The starting design was a 63-residue minibinder that laid its second and third helices against an exonuclease from Bacillota.

Target sequence: MVEHRFLAIDFEIANRNMASACSVGIVVFEDGVLVEQFYHLIKPHPTLRRFDEDFIDIHHITPDDVADACEFDALWPSLKPYFEDTYCVAHNAAFDAKVLVSLMNLYDLEDRAFYFVDTVKLSRKVFRFLPNHKLNTVAQALQLNLDHHHALSDSIAAASIVNQLMVLASEFEVKSLCETLGVGIERYVTWE

Starting binder sequence: MKELIKKTREKAEELEKEKVYNAVLFLNEVYEIVKKEGTEEDTKEFADFAQEMLLELLKRNSQ

Co-folded model of the target and the binder:
């Protein structure tokens, strides 16, 4: 693991299938600085192209928006370098980790592990006085700009939460932050 | 509530001098007491203070 580096990720999905991703946002922080950002629409797998209206109402991505986008298997070579030797953070990390693993398995891309930290769990430890720990609530409390339900904006917000927690705790590596705050790092593996 | 907030701020600022996170832990400890023993109005008032104090702590301790 590169010690002062972490990746934040957010997916939007088209329907209840965890592999139905229709967008992905990624940001990379190194030494407290955003050094990379990536946003892409995703055309879901042919078997998963039904868009539920409830999800469109949330993220505003339609079938027409992704008609000319590539599928996740074509996108993965561009994403893979971001995931090398890094911890991943996400708000409700189990969701994004499961989307990622489901996509890896659906396209049979590679056998590997991902290590996720959940910013909801971090927020619950530190900001006990918030009414809830939804991303928009935490972002508002920290005066972060948020275009909520946009994958890049949500990734930036999750990363910014981690960065501010690192300042408050004086811990500037994901592992030491999690140890100090008493939050686990979760391992997700393909084909398990 | 005014007096509790004043005393909490004073103690949190003292704890901050040793380690910022000790101030955060103290804010959480007082919040839990207010939530358990106070009214909903008291709890909201303290929560608003704690959010403001957190932003002050972040601002003072950012590089």
């Amino acid at each position: 693991m590169v010690e002062h580096r972490f990746l934040a990720i957010d997916f939007e999905i088209a329907n209840r299938n965890m592999a139905s991703a229709c967008s992905v946002g990624i940001v990379v922080f190194e030494d407290g600085v955003l050094v990379e950002q990536f946003y892409h629409l995703i055309k879901p797998h042919p078997t998963l192209r039904r868009f539920d209206e409830d999800f469109i109402d949330i993220h505003h991505i339609t079938p027409d928006d992704v008609a000319d986008a590539c599928e996740f298997d074509a996108l993965w070579p561009s994403l893979k370098p971001y995931f090398e030797d890094t911890y991943c953070v996400a708000h409700n990390a189990a969701f994004d980790a499961k989307v990622l693993v489901s996509l890896m398995n659906l396209y049979d891309l590679e056998d590997r592990a991902f290590y996720f930290v959940d910013t909801v769990k971090l927020s619950r430890k530190v900001f006990r006085f918030l009414p809830n720990h939804k991303l928009n609530t935490v972002a508002q409390a920290l005066q972060l700009n948020l275009d909520h339900h946009h994958a890049l904006s949500d990734s930036i917000a999750a990363a910014s939460i981690v960065n501010q927690l690192m300042v408050l705790a004086s811990e500037f590596e994901v592992k030491s932050l999690c140890e100090t705050l008493g939050v686990g790092i979760e391992r997700y593996v393909t084909w398990e | 509530m005014k007096e509790l907030i004043k005393k909490t701020r004073e103690k949190a600022e003292e704890l901050e001098k040793e380690k910022v996170y000790n101030a955060v832990l103290f804010l959480n400890e007082v919040y839990e007491i207010v939530k358990k023993e106070g009214t909903e109005e008291d709890t909201k008032e303290f929560a608003d203070f704690a959010q403001e104090m957190l932003l002050e702590l972040l601002k003072r301790n950012s590089q």

All the structures and outcomes here are model-based predictions, with no experimental test behind them. Residues numbered up to 63 belong to the binder, and those in the hundreds to the target.

On the binder's second helix, Val20 and Tyr21 met a mostly nonpolar patch formed by the target's Val126, Leu168, Ala169 and Leu181. Asn28, Tyr31 and Glu32 gathered around Arg128, in a target loop. From the third helix, Ala47, Ala50, Gln51 and Leu54 surrounded that loop's Phe129, while Leu55 touched Leu142 and Gln143, and Leu58 lay against Gln164, Val167 and Leu168.

## Positions 24 and 28

Introducing tyrosine in place of Val24 and aspartate in place of Asn28 gave much looser predicted binding than the start.

Val24 had only grazed the target, whereas tyrosine reached the backbone of Lys125 and Val126. Asp28 gained a salt bridge to Arg128 but lost asparagine's hydrogen bond to the Val126 backbone. Tyr21, Tyr31 and Gln51 all lost some packing, so the new contacts may have come at the expense of the overall fit.

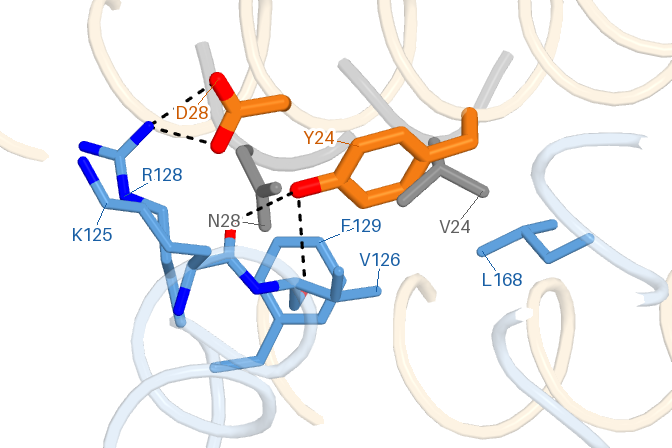
Tyr24 and Asp28 near the target's Lys125, Val126 and Arg128, with old side chains in gray, new ones in orange and target residues in blue. Dashes in these pictures mark polar contacts in a single prediction; only those that persist from model to model count as bonds in the text.

## Positions 54 and 58

Given methionine in place of Leu54 and lysine in place of Leu58, the mutant was expected to fall short of the starting design.

Methionine kept leucine's partners and added Val126. Lysine hydrogen-bonded to Gln164 but gave up Val167 and Leu168, and Tyr21 lost its backbone hydrogen bond to Leu168. A charged side chain is plausibly a poor cover for that greasy surface.

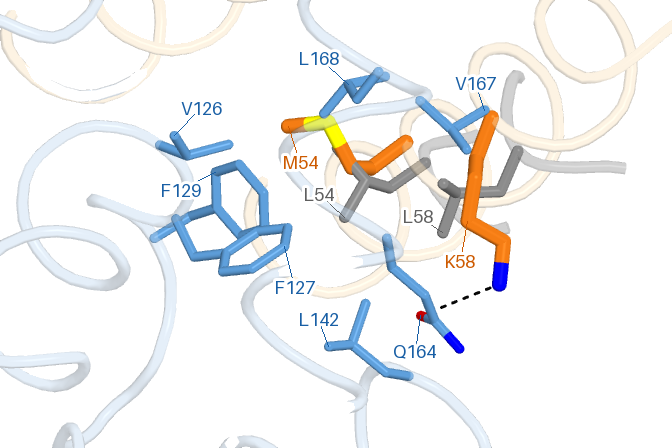
Met54 and Lys58 with the target's Phe127, Phe129, Gln164 and Leu168.

## Positions 20 and 58

With tryptophan in place of Val20 and lysine in place of Leu58, predicted affinity came out far behind the start.

Tryptophan extended valine's contact with Leu168 to Val126, while lysine retained only Leu168. Tyr21 lost Val126, Ala169 and its backbone hydrogen bond, perhaps crowded by its bulky new neighbor.

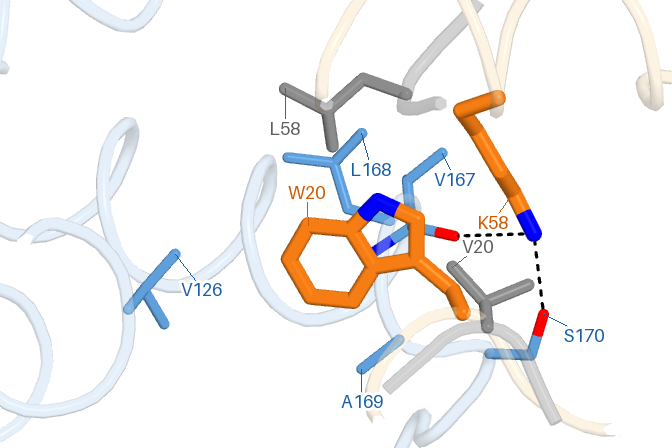
Trp20 and Lys58 by the target's Val126, Val167 and Leu168, with the old binder laid onto the new pose.

## Positions 28 and 58

Carrying serine in place of Asn28 and valine in place of Leu58, the binder formed a stronger predicted interaction than the starting design.

Serine kept the hydrogen bond to the Val126 backbone and added another to the backbone of Arg128. Valine left Gln164, Val167 and Leu168 for Leu142. Although Glu32 lost its salt bridge, Lys19 now touched Ala169, Val24 met Phe127 and Leu27 met Phe129. The shorter side chains may have let the helices settle closer, but their separate contributions are unknown. This became the best design so far and the basis for the mutants that followed.

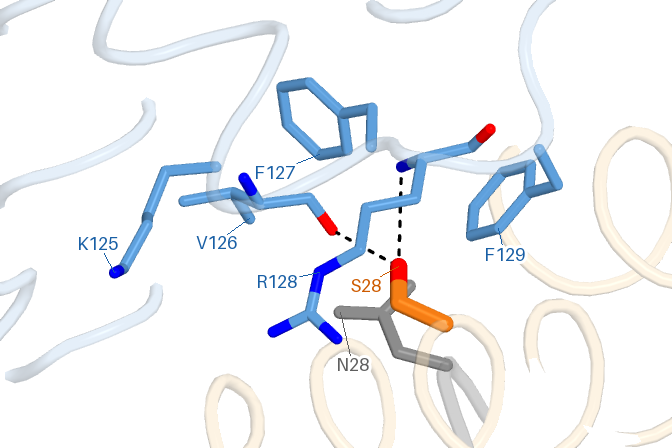
Serine in place of Asn28 beside the target's Val126, Phe127 and Arg128.

## Positions 27 and 51

The form with phenylalanine in place of Leu27 and glutamate in place of Gln51 was predicted to perform far worse than the best design so far.

Both original residues had touched Phe129, and Gln51 also lay against Leu130. No reliable bound arrangement emerged, leaving no new contacts to inspect. Putting a charge beside those nonpolar residues is one possible cause.

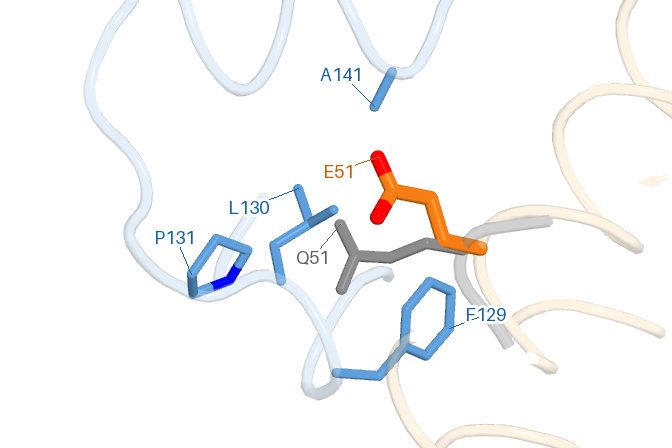
Glu51 near the target's Phe129 and Leu130, with the mutant laid onto the earlier design's pose.

## Positions 19 and 50

With methionine in place of Lys19 and phenylalanine in place of Ala50, the modelled result was much looser binding.

Lysine had rested on Ala169, but methionine found no lasting partner. Phe50 still touched Phe129, yet the binder shifted, pulling Val24 off Phe127 and Leu27 off Phe129. The ring may have needed more room than alanine's site offered.

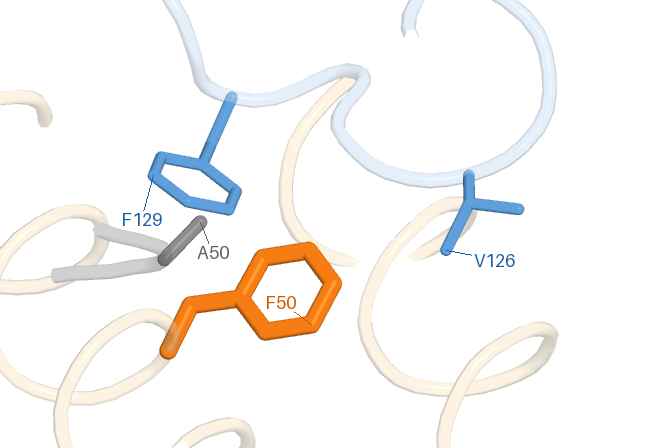
Phenylalanine in place of Ala50 with the target's Val126 and Phe129.

## Positions 28 and 50

Given tyrosine in place of Ser28 and phenylalanine in place of Ala50, the mutant was expected to bind less well than the best design so far.

Tyrosine traded serine's hydrogen bonds for one to the Lys125 backbone. Phe50 stayed on Phe129, but the binder moved again, with residues 19 to 21 now meeting Ser170 and Val24 leaving Phe127. Both Phe50 mutants shifted, which suggests that bulk here pushes the binder out of position.

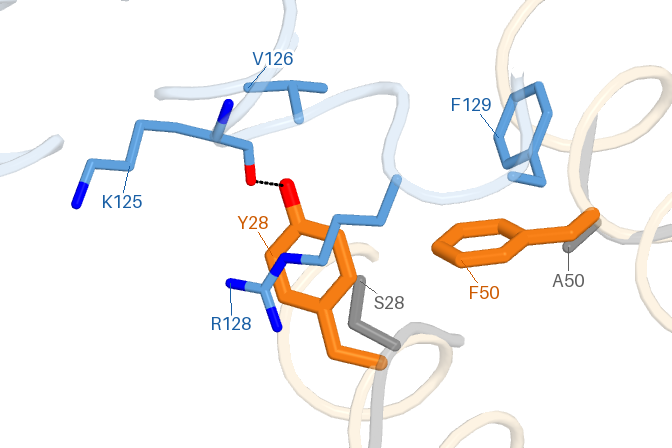
Tyr28 and Phe50 by the target's Lys125, Arg128 and Phe129, with the old binder laid onto the new pose.

## Positions 20 and 28

For tryptophan in place of Val20 and tyrosine in place of Ser28, computed affinity came out far behind the best design so far.

Valine had sat on Leu168, and serine against the loop's backbone. The mutant could not be placed on the target with confidence, so the cause is uncertain, though both mutations put large rings where compact side chains had fitted.

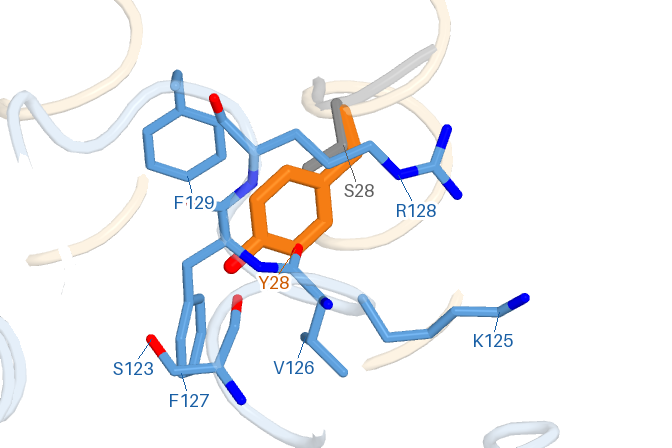
Tyr28 near the target's Val126 and Arg128, with the mutant laid onto the earlier design's pose.

## Positions 29 and 54

Carrying leucine in place of Glu29 and tyrosine in place of Leu54, the binder made a much weaker predicted interaction than the best design so far.

Position 29 only brushed Arg128 either way. Tyrosine kept Phe127 and Phe129, added Leu142 and Leu168, and hydrogen-bonded to Gln164, while Leu55 lost Ala141. These contacts do not explain so large a drop; touching more of the target was no guarantee of a better design.

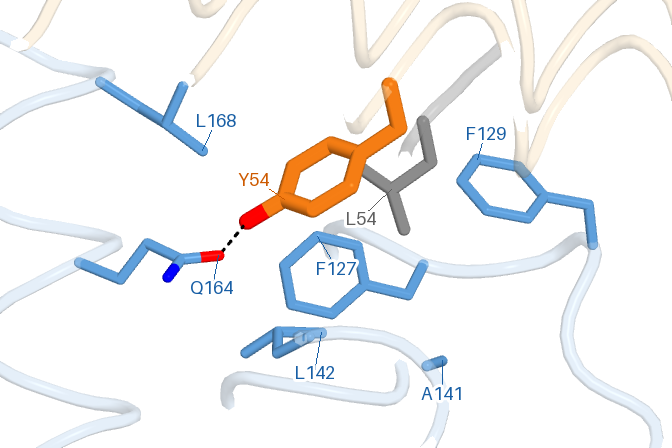
Tyrosine in place of Leu54 among the target's Phe127, Phe129, Leu142, Gln164 and Leu168.

## Positions 28 and 59

The form with asparagine in place of Ser28 and glutamate in place of Lys59 fared far worse in the predictions than the best design so far.

Restoring asparagine removed the hydrogen bond to the Arg128 backbone, and position 59 lost its faint touch on Gln143. Glu32's salt bridge returned, while the contacts that Lys19, Val24 and Leu27 had gained alongside serine disappeared. That reversal points to serine as the source of the closer fit, although Glu59 may share in the loss.

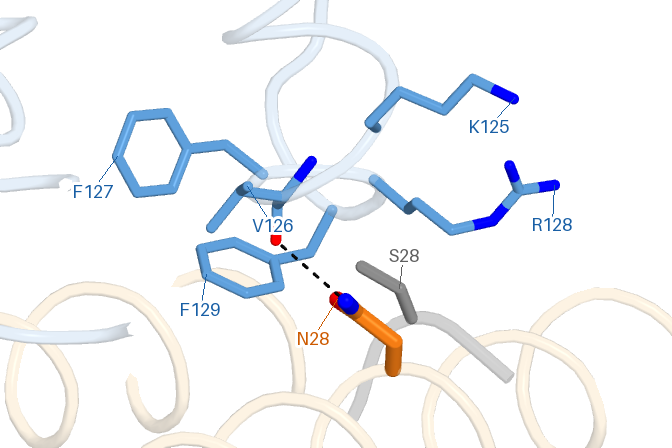
Asparagine in place of Ser28 beside the target's Val126, Phe127 and Arg128.

## Positions 47 and 54

Introducing glycine in place of Ala47 and valine in place of Leu54 led to much looser predicted binding.

Position 47 remained at the fringe of Phe129, and valine still touched Phe127 and Phe129. Farther away, Lys19 and Tyr21 lost Ala169, and Val24 lost Phe127. Both new residues are smaller and less helix-friendly than those they replaced, which may have unsettled the third helix.

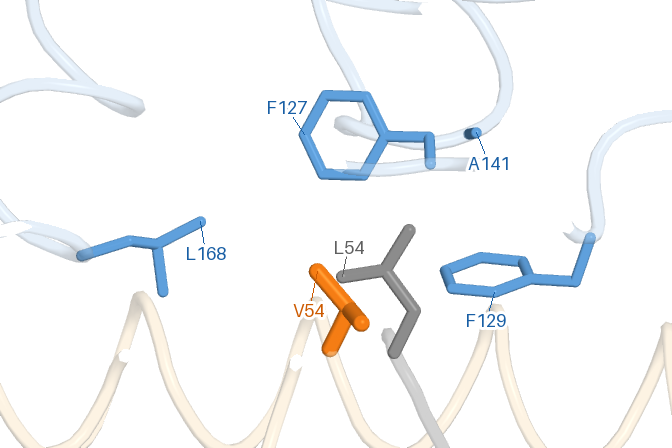
Valine in place of Leu54 by the target's Phe127 and Phe129.

## Positions 21 and 59

Given glutamine in place of Tyr21 and leucine in place of Lys59, the mutant was expected to fall far short of the best design so far.

No dependable pose was found. Lys59 had hardly met the target, whereas Tyr21 had spanned Val126, Ala169 and Leu181, so losing the aromatic ring seems the likelier cause.

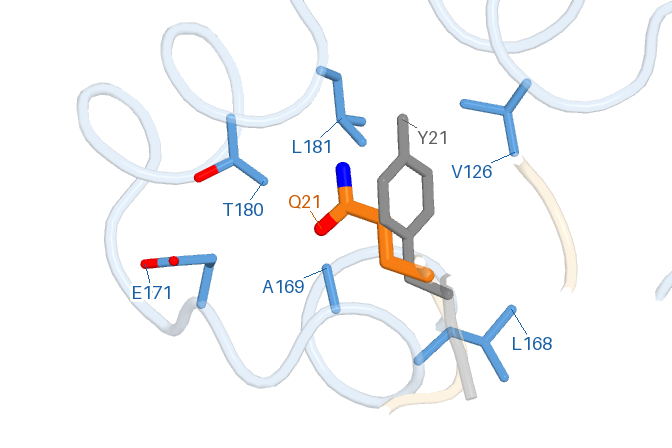
Gln21 near the target's Val126, Ala169 and Leu181, with the mutant laid onto the earlier design's pose.

## Positions 47 and 61

With methionine in place of Ala47 and isoleucine in place of Asn61, modelled affinity came out well behind the best design so far, a large drop.

Both original residues had been marginal to the interface. Methionine now reached Phe129 and Pro131, and isoleucine reached Leu168. However, Lys19 lost Ala169, Val20 lost Leu168 and Tyr21 lost Val126, suggesting that extra bulk at the edges disturbed the established packing.

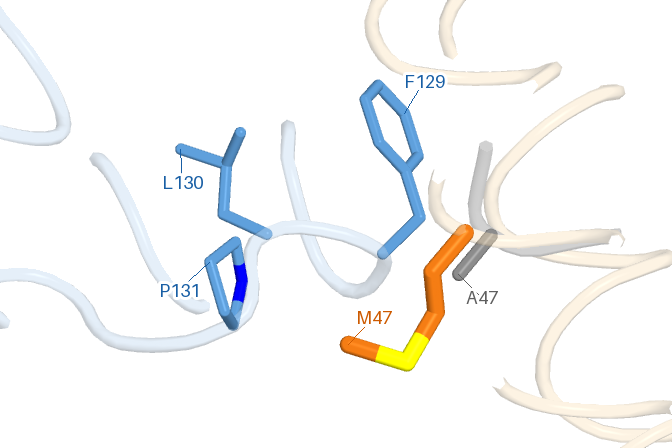
Methionine in place of Ala47 by the target's Phe129, Leu130 and Pro131.

## Positions 21 and 27

Carrying arginine in place of Tyr21 and glutamine in place of Leu27, the binder was predicted to interact far more weakly than the best design so far.

Its position on the target was too uncertain to assign contacts. Tyrosine had covered the patch around Ala169, and leucine had touched Phe129; charged or polar replacements probably suit those nonpolar surfaces poorly.

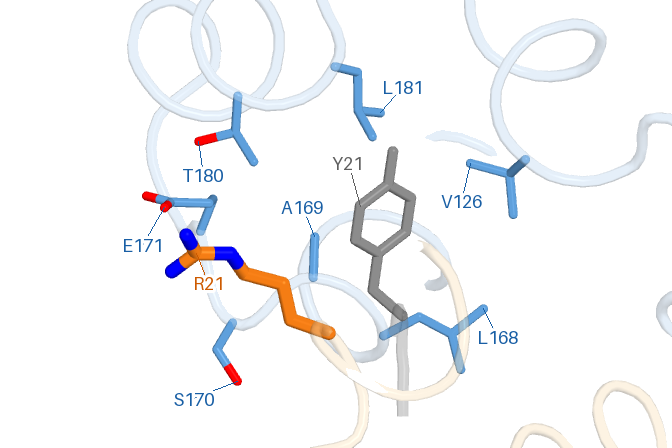
Arginine in place of Tyr21 with the target's Val126, Leu168, Ala169 and Leu181.

## Positions 27 and 32

The form with phenylalanine in place of Leu27 and aspartate in place of Glu32 was predicted to perform about on a par with the best design so far.

Phenylalanine preserved leucine's contact with Phe129, and aspartate added a salt bridge while staying against Arg128. With no clear gain, neither was kept. Since Phe27 was tolerated here, Glu51 becomes the stronger suspect in their earlier pairing.

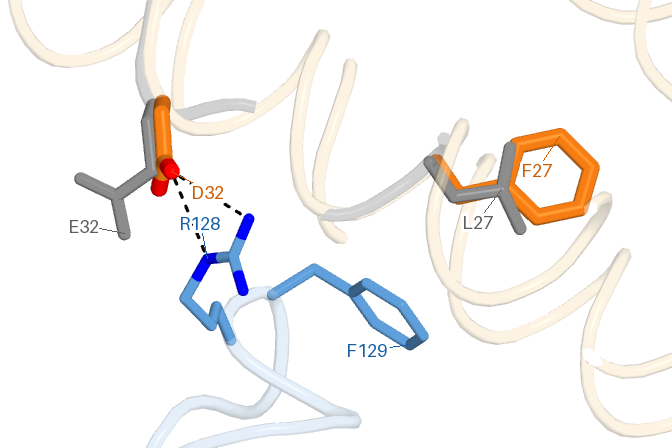
Phe27 and Asp32 with the target's Arg128 and Phe129.

## Positions 47 and 54 revisited

Introducing valine in place of Ala47 and methionine in place of Leu54 gave looser computed binding.

Valine made firmer contact with Phe129 than alanine had, and methionine added Leu168 to leucine's Phe127 and Phe129, while Leu55 lost Ala141. The contacts offer little explanation, although every mutant that replaced Leu54 had done worse, hinting that its shape mattered.

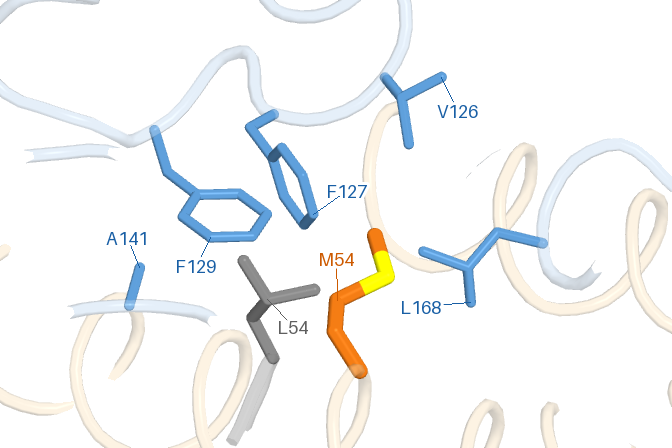
Methionine in place of Leu54 by the target's Phe127, Phe129 and Leu168.

## Positions 31 and 62

Given leucine in place of Tyr31 and leucine in place of Ser62, the mutant was expected to trail the best design so far by a wide margin.

No trustworthy complex emerged. Ser62 had only skimmed Gln164, while Tyr31 had lain against both Arg128 and Phe129. An aromatic ring suits both arginine and phenylalanine, and leucine may have been unable to stand in for it.

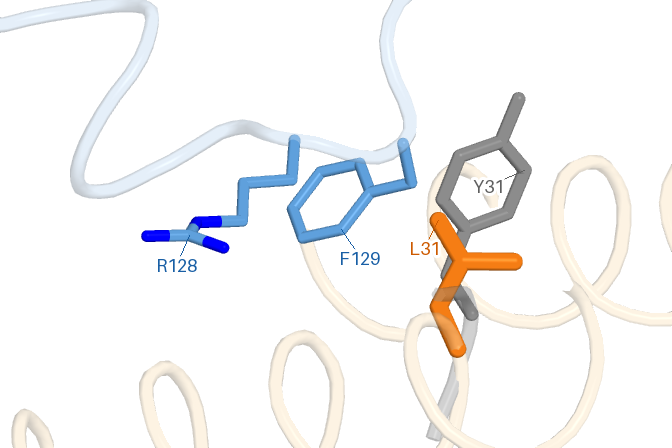
Leucine in place of Tyr31 with the target's Arg128 and Phe129.

## Positions 29 and 62

With aspartate in place of Glu29 and asparagine in place of Ser62, predicted affinity came out ahead of the best design so far.

Glu29 and Ser62 had each made only glancing contact. Aspartate formed a salt bridge with Arg128, asparagine hydrogen-bonded to Gln164, and Asn61 came to rest on Leu168. Either mutation could account for the gain, which apparently came from adding polar contacts while leaving the central packing intact. Both were kept.

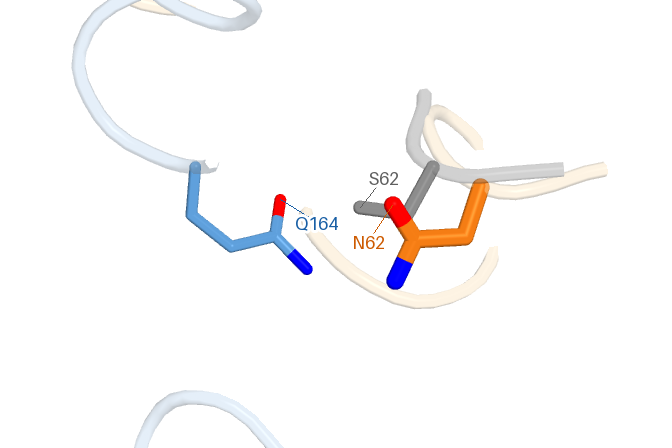
Asparagine in place of Ser62 beside the target's Gln164.

## What the target wants from a binder

The best design overall carried Ser28, Asp29, Val58 and Asn62. It had a confidently modelled interface and was predicted to bind better than the start.

Final binder sequence: MKELIKKTREKAEELEKEKVYNAVLFLSDVYEIVKKEGTEEDTKEFADFAQEMLLELVKRNNQ

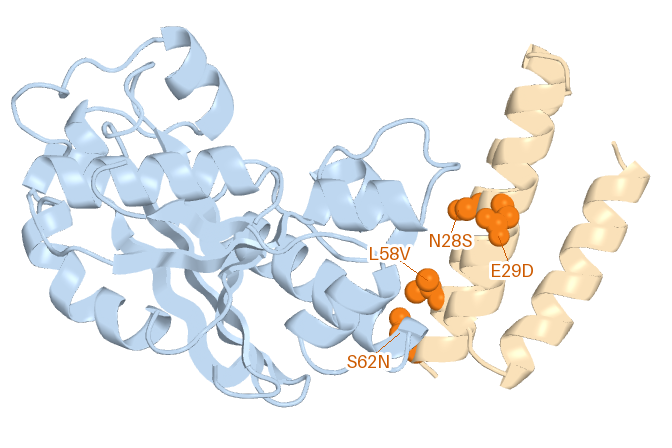
The whole final complex, with the target in pale blue, the binder in pale orange and side chains that differ from the start as orange spheres.

Mutations always came in pairs, so lessons about single positions remain inferences. The predictions favor a close fit around the target's loop at Phe127, Arg128 and Phe129: a small hydrogen-bonding serine at binder position 28, tyrosine at 31, leucine at 54, leucine or phenylalanine at 27, uncharged glutamine at 51, and alanine at 47 and 50. On the neighboring nonpolar surfaces, they favor Tyr21 over Val126, Ala169 and Leu181, with compact valines at 20, 24 and 58. At the edges, they favor aspartate at 29 facing Arg128 and asparagine at 62 facing Gln164.

They disfavor large rings at 20, 24, 28 and 50, lysine at 58, and replacing Tyr21, Tyr31 or Leu54. Above all, they argue against gaining a new contact at the cost of the packing already in place.